Nanobody mutations against a DUF1330 domain-containing protein from Acidimicrobiia

Target sequence: MYRSEYVRMPSSNHKGSAQETKAEDMAGYFVLHTKWHTLERLSEYQQGAQEAVAEYGGKFLVYDVRPEVIEGESEHAATVILEFADLETVKAWYNSPGYQKVLQIRLESSEGIGRFVTNSG

Starting nanobody (numbered sequentially, not by an antibody scheme): QVQLQESGGGLVQAGGSLRLSCATSTHLSDDYLMAWFRQAPGKEREFVAVLFLDDGRTDYANSVKNRFTISRDNAKNTVYLQMNSLKPEDTAVYYCAAQDLSGRRLFFGEIKNWGQGTQVTVSS

The two are predicted to dock like this:
Amino acid sequence: MYRSEYVRMPSSNHKGSAQETKAEDMAGYFVLHTKWHTLERLSEYQQGAQEAVAEYGGKFLVYDVRPEVIEGESEHAATVILEFADLETVKAWYNSPGYQKVLQIRLESSEGIGRFVTNSG
Amino acid sequence: QVQLQESGGGLVQAGGSLRLSCATSTHLSDDYLMAWFRQAPGKEREFVAVLFLDDGRTDYANSVKNRFTISRDNAKNTVYLQMNSLKPEDTAVYYCAAQDLSGRRLFFGEIKNWGQGTQVTVSS
């Protein structure tokens, strides 16, 4: 039977469009906190990364080079949050030839933590 | 609108020194960075040095590290690039740039505030 999804109805046991209302909860995200210690190749990285993000349909939700630290120790770290259609897509973008071509620039020029994140559906 | 004017370029022998100046049309707040870029004939414009006005942090391209120093004189609205131990490979047009970080974005490819450039030629 059913479940759950419920689904809704009309009337009855019918179920409609309400089941699709949580599509955004299945989005995939790349969350990155970094501190760049050399900016020499920043433009090369940014250009290649933006091209790869666009190729995979990603969006910049957050880019902040001076996020406010309200607890913990993280001075001057930048925060980036990218949104993709789902977790599979963000992983495909990260492992794509286009992004991998410039990834080493960021890894050699900065320190930080990157994570793939999603909501459970 | 901030206007930038470089000066101090010229011809110098290898091993010599020059100091470039970049005068700004108004006092820049601590939300700005100031930077120097250079462009040699046939090459892309490349990063040389940056100074963050909020905490005074600097960074340099590896090719100029320990030879060039970026600094600021707040009283004169001027940023300097001291260039020591110059090499023929430093020959280029040097550009001063400013970027407002109050929007919390840092994209060197989106810098809008550039000077006109000053030629530095280092002879062997």

All structures and binding effects here are predictions from modelled interfaces, not measurements.

1. The first mutant combines Leu101 to Glu and Phe108 to Trp, both in the nanobody's CDR3. Leu101 only grazes target Arg66, while Phe108 packs against target Leu39. The mutant is predicted to perform far worse than the starting design, which remains the working design. It has no reliable modelled pose. The larger indole may fit poorly beside Leu39, but the new charge at 101 could also be responsible.

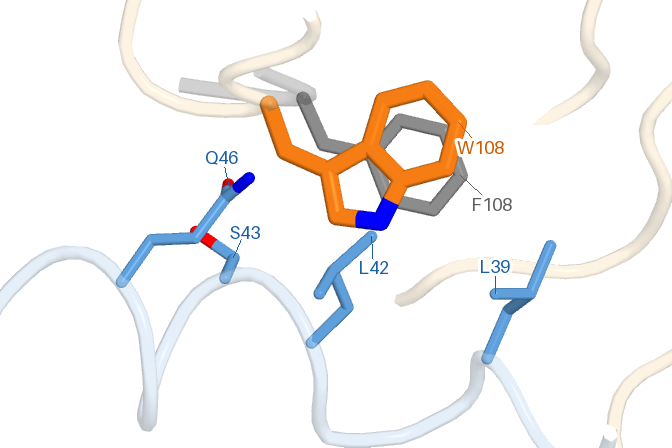
Phe108 to Trp near target Leu39, Leu42, Ser43 and Gln46, with the old side chain gray, the new one orange and target residues blue. Only one of the repeated predictions is pictured each time, with dashes for its possible hydrogen bonds; the text counts only contacts that most of the models share.

2. Arg105 to Ala shortens a CDR3 side chain that lies against target Tyr63. The mutation weakens predicted binding and is not kept. The mutant's placement on the target is uncertain. A long arginine can cover part of an aromatic ring, and a methyl group probably cannot replace that contact.

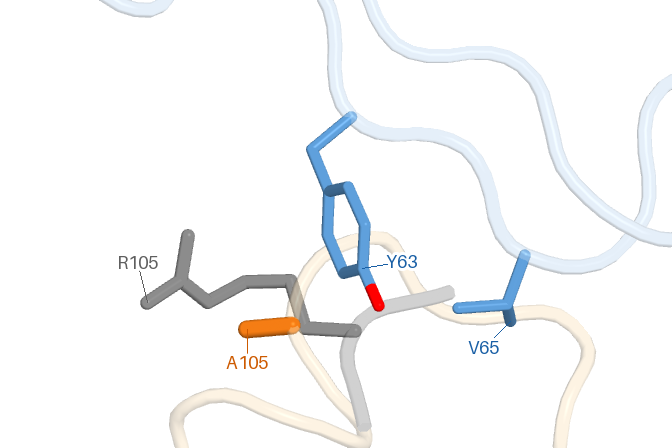
Arg105 to Ala, with target Tyr63 and Val65.

3. Arg57 to Trp changes a CDR2 residue that has no consistent contact with the target. In the predictions, this mutant performs far better than the working design and takes its place. Trp57 packs against target His37 and Leu39. Elsewhere in the nanobody, Asp59 gains a hydrogen bond to target Thr38 and Leu101 settles against target Arg66, while framework Phe47 loses contact with Leu39. The gain likely comes from replacing a flexible, charged side chain with a broad ring that covers part of the target's loop.

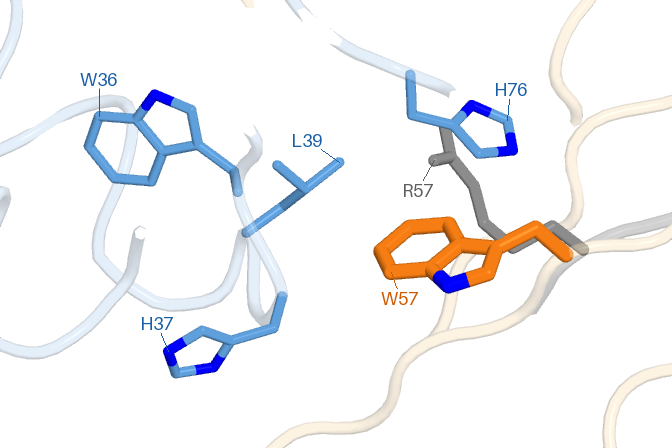
Arg57 to Trp, with target Trp36, His37, Leu39 and His76.

4. Asp59 to Gly removes a CDR2 side chain that packs against target Thr38 and hydrogen-bonds both to it and to the backbone of target Leu39. This yields a binder expected to grip the target far less firmly, so Asp59 stays. No dependable pose emerges. Glycine probably leaves a gap against the target's loop, and it may also make CDR2 more flexible.

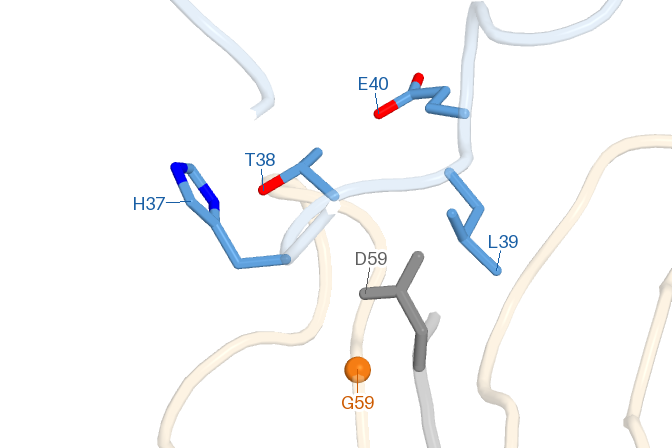
Asp59 to Gly, with target His37, Thr38, Leu39 and Glu40.

5. This mutant pairs Phe52 to Tyr in CDR2 with Leu106 to Met in CDR3. Phe52 rests on target Leu39. Leu106 packs against target Leu42, and its backbone hydrogen-bonds to target Gln46 and Tyr63. The mutant is predicted to perform far worse than the working design and is dropped. Its binding position is unresolved. Both mutations look conservative, but a hydroxyl may be awkward beside Leu39, and methionine lacks leucine's branched shape. Their effects cannot be separated.

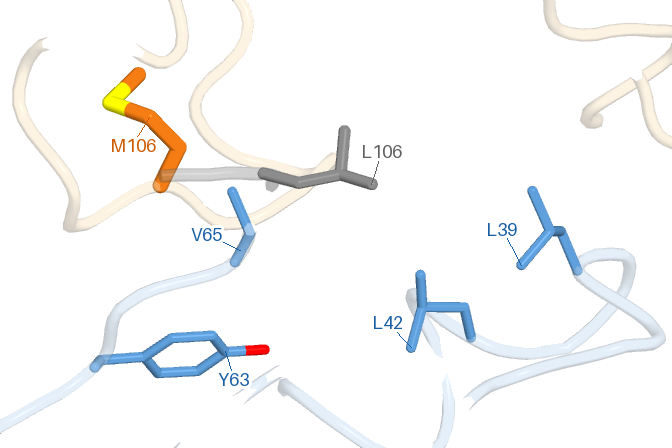
Leu106 to Met, with target Leu39, Leu42, Tyr63 and Val65.

6. Trp57 to Leu puts a smaller hydrophobic residue where the nanobody's indole meets target His37 and Leu39. The mutation greatly weakens predicted binding, and Trp57 is retained. The mutant cannot be placed with confidence. Since arginine and leucine both fall well short of tryptophan, the position seems to need a large, flat surface more than hydrophobicity alone.

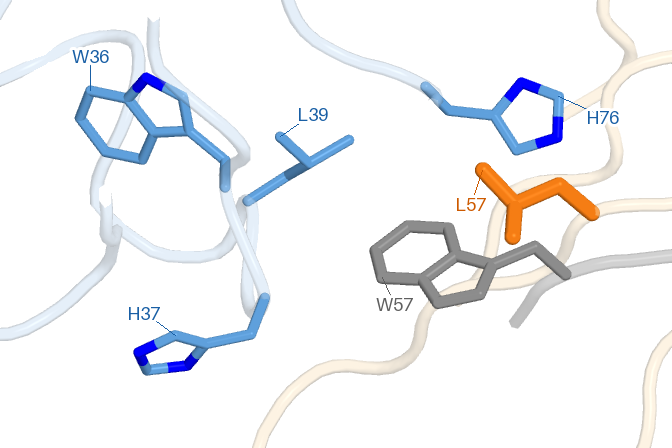
Trp57 to Leu, with target Trp36, His37, Leu39 and His76.

7. Phe52 to His changes the CDR2 ring that sits on target Leu39. The modelled mutant performs worse than the working design and is set aside. His52 only brushes Leu39. The smaller, more polar imidazole is probably a poorer partner for a leucine side chain.

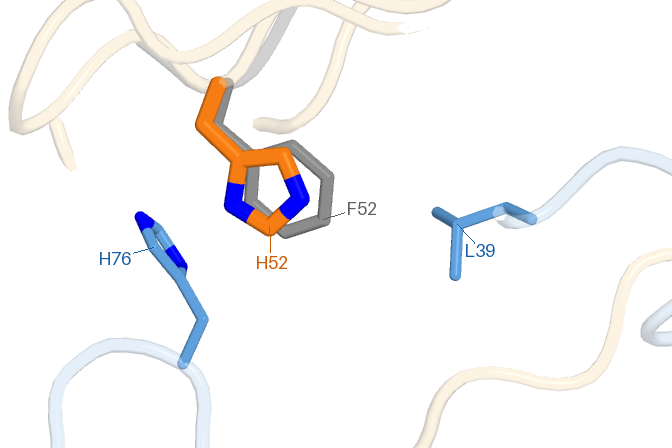
Phe52 to His, with target Leu39 and His76.

8. Arg105 to Ser and Phe108 to Ser change two CDR3 residues, which contact target Tyr63 and Leu39 respectively. The resulting binder is expected to hold the target far less firmly, and neither mutation is kept. There is no trustworthy pose. Serine is likely too short to maintain either contact, which agrees with the alanine result at 105, though the share due to 108 is unknown.

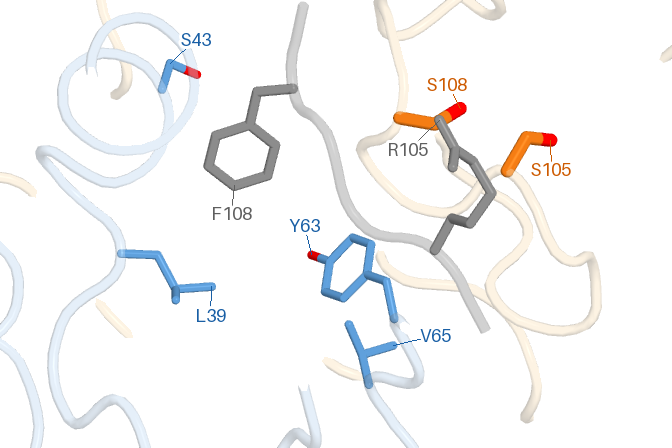
Arg105 to Ser and Phe108 to Ser, laid onto the working design's pose with target Leu39, Ser43, Tyr63 and Val65.

9. Gln99 to Met and Phe107 to Tyr are made together in CDR3. Gln99 has no stable target contact, while Phe107 packs against target Gln46, Gln50 and Tyr63. The mutant is predicted to perform better than the working design, and both mutations carry forward. Met99 also makes no stable contact. Tyr107 keeps Gln46 and Tyr63 but not Gln50, and the nanobody's Asp59 loses its hydrogen bond to target Thr38. These contacts do not explain the gain, and neither mutation can be credited alone.

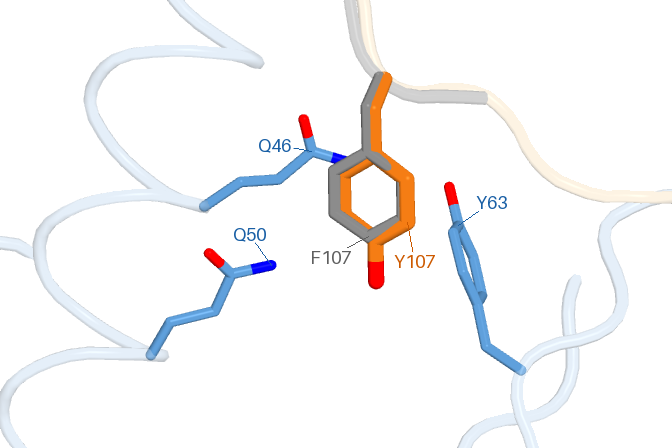
Phe107 to Tyr, with target Gln46, Gln50 and Tyr63.

10. Ser102 to Asp and Tyr107 to Asn also both lie in CDR3. Ser102 does not consistently reach the target, and Tyr107 lies against target Gln46 and Tyr63. The pair sharply weakens predicted binding and is discarded. Asp102 makes no lasting contact, and Asn107 keeps only Gln46. The nanobody gains a hydrogen bond from Asp55 to target His76 and packing of Leu106 on target Leu39, but these do not compensate. Losing the ring against Tyr63 is a plausible cause, although the added charge at 102 may contribute.

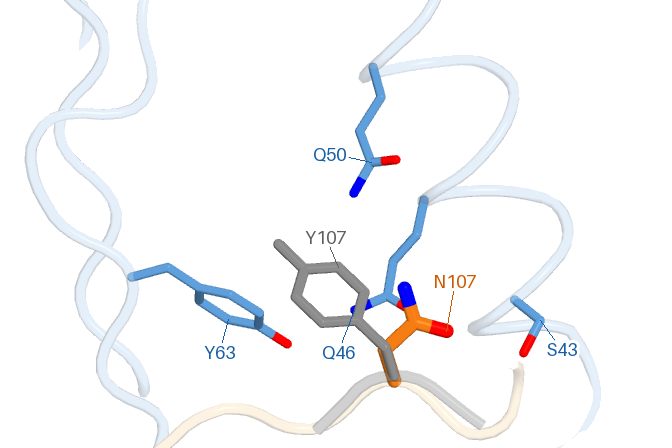
Tyr107 to Asn, with target Ser43, Gln46, Gln50 and Tyr63.

11. Arg105 to Asp reverses the charge of the CDR3 residue resting on target Tyr63. By prediction, the mutant performs far worse than the working design, so Arg105 stays. Asp105 loses Tyr63 and has only a marginal contact with target Val65. As with alanine and serine, the side chain is probably too short, and a negative charge may be an extra burden near target Asp64.

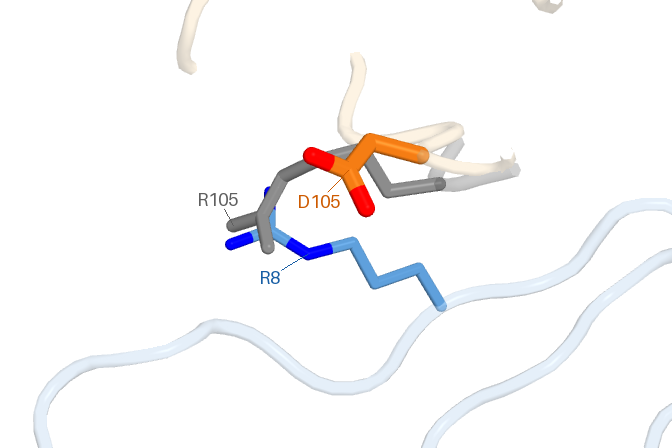
Arg105 to Asp, with the previous binder laid onto the new pose and target Arg8 drawn.

12. Arg104 to Ile and Leu106 to Asn alter the stretch of CDR3 that runs along target residues 63 to 65. Arg104 packs against target Asp64, forms salt bridges with Asp64 and Glu68, and makes a backbone-to-backbone hydrogen bond with Val65. Leu106 rests on target Leu42, with its backbone bonded to Gln46 and Tyr63. This binder's predicted grip is far less firm, and the working design stands. Its pose is uncertain. Isoleucine offers Asp64 no polar partner and asparagine is a poor match for Leu42, so either mutation could account for the loss.

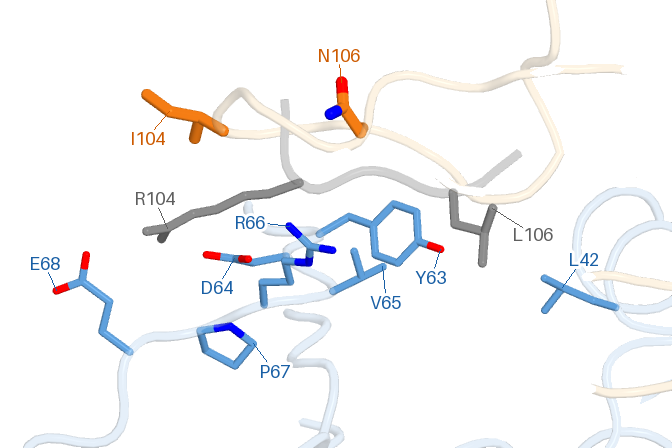
Arg104 to Ile and Leu106 to Asn, laid onto the working design's pose with target Leu42, Tyr63, Asp64, Val65 and Glu68.

13. Leu106 to Tyr and Phe108 to Ala redistribute bulk in CDR3, where the old side chains pack against target Leu42 and Leu39 respectively. The mutant is predicted to perform far worse than the working design and is not adopted. No convincing pose is found. Tyrosine may crowd the space at Leu42 while alanine leaves Leu39 uncovered, but neither effect is isolated.

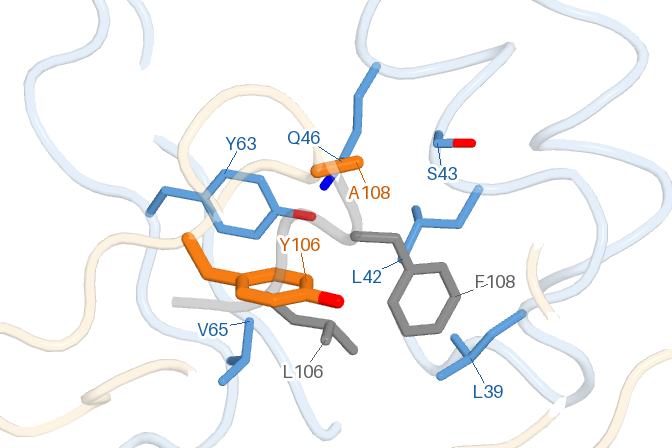
Leu106 to Tyr and Phe108 to Ala, with target Leu39, Leu42, Tyr63 and Val65.

14. Asp59 to Ile in CDR2 accompanies Arg104 to His in CDR3. Asp59 packs against target Thr38 and hydrogen-bonds to the backbone of target Leu39. Arg104 forms salt bridges with target Asp64 and Glu68 and a backbone hydrogen bond with Val65. The pair improves predicted binding, and this mutant becomes the working design. Ile59 packs along target His37, Thr38 and Leu39. His104 gives up the salt bridges but packs on Asp64, hydrogen-bonds to it and keeps the Val65 bond. The rest of CDR2 changes partners: Trp57 leaves target His37 and Leu39 for Lys35, Phe52 leaves Leu39, and Asp55 gains a salt bridge to target Arg66 and a hydrogen bond to His76. Given the glycine result, position 59 seems to need a side chain that covers the loop, though not necessarily an acidic one. Which mutation drives the gain is unknown.

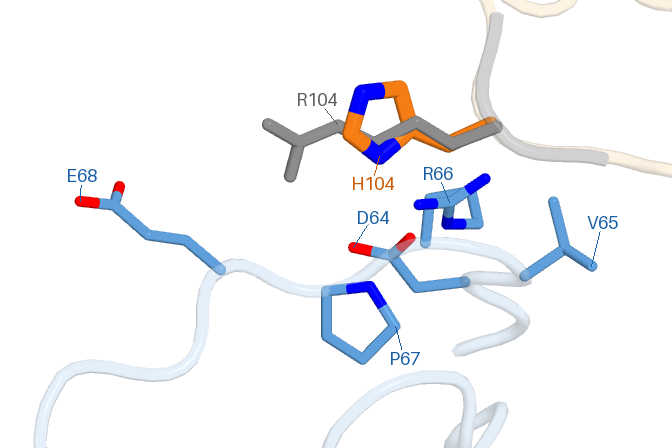
Arg104 to His, with target Asp64, Val65, Arg66 and Glu68.

15. Phe52 to His is made again, now that this CDR2 ring packs against target Arg66. The modelled mutant performs far worse than the working design and is not kept. His52 has no consistent target contact. The nanobody's Asp31, Leu101 and His104 pick up contacts with Arg66, but Asp55 loses its salt bridge there, and Ile59 and Tyr60 lose target Thr38. Histidine falls short in both settings, suggesting that the larger, nonpolar phenyl ring helps seat CDR2.

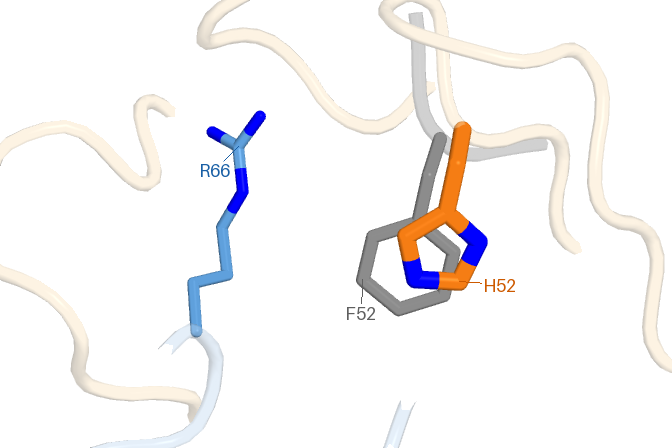
Phe52 to His, with target Arg66.

The best design is mutant 14, which carries Arg57 to Trp, Asp59 to Ile, Gln99 to Met, Arg104 to His and Phe107 to Tyr. It is predicted to bind far better than the starting nanobody, with a confidently modelled interface.

Final sequence: QVQLQESGGGLVQAGGSLRLSCATSTHLSDDYLMAWFRQAPGKEREFVAVLFLDDGWTIYANSVKNRFTISRDNAKNTVYLQMNSLKPEDTAVYYCAAMDLSGHRLYFGEIKNWGQGTQVTVSS

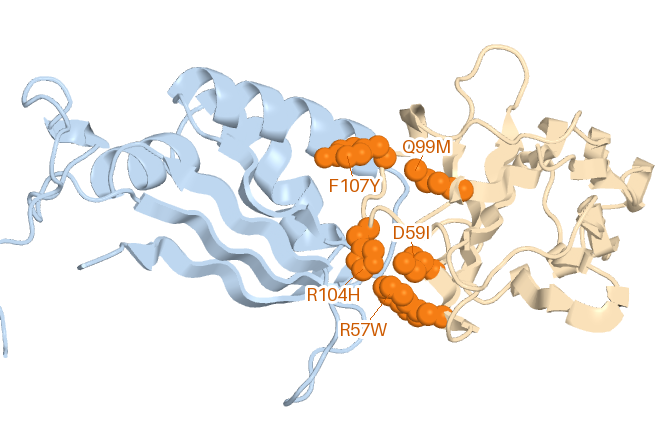
The final complex, with the target pale blue, the nanobody pale orange and side chains that differ from the start as orange spheres.

The predictions favor a binder that covers two regions of this target. The first runs from target Lys35 to Gln46. Here they favor a broad aromatic at nanobody position 57, finally lying against target Lys35 and His76, and a side chain at 59 that fills the space along His37 to Leu39, as isoleucine does. The nanobody's Leu106 and Phe108 cover target Leu42 and Leu39, although these two are only ever mutated alongside another residue. The framework contributes too: Phe47 and Ala61 pack against this loop, while Tyr60, Asn62 and Lys65 hydrogen-bond to it.

The second region is target Tyr63 to Arg66. The favored nanobody residues are a long arginine at 105 and an aromatic ring at 107 against Tyr63, and a hydrogen-bonding residue such as histidine at 104 for Asp64, with the CDR3 backbone bonded to Gln46, Tyr63 and Val65. Target Arg66 is met by the nanobody's Phe52 ring and by Asp54 and Asp55.

The predictions most clearly disfavor histidine at nanobody position 52, leucine or arginine at 57, glycine at 59, and short or acidic residues at 105. On the weaker evidence of double mutants, they also argue against removing the ring at 107 or changing the size or polarity of 106 and 108.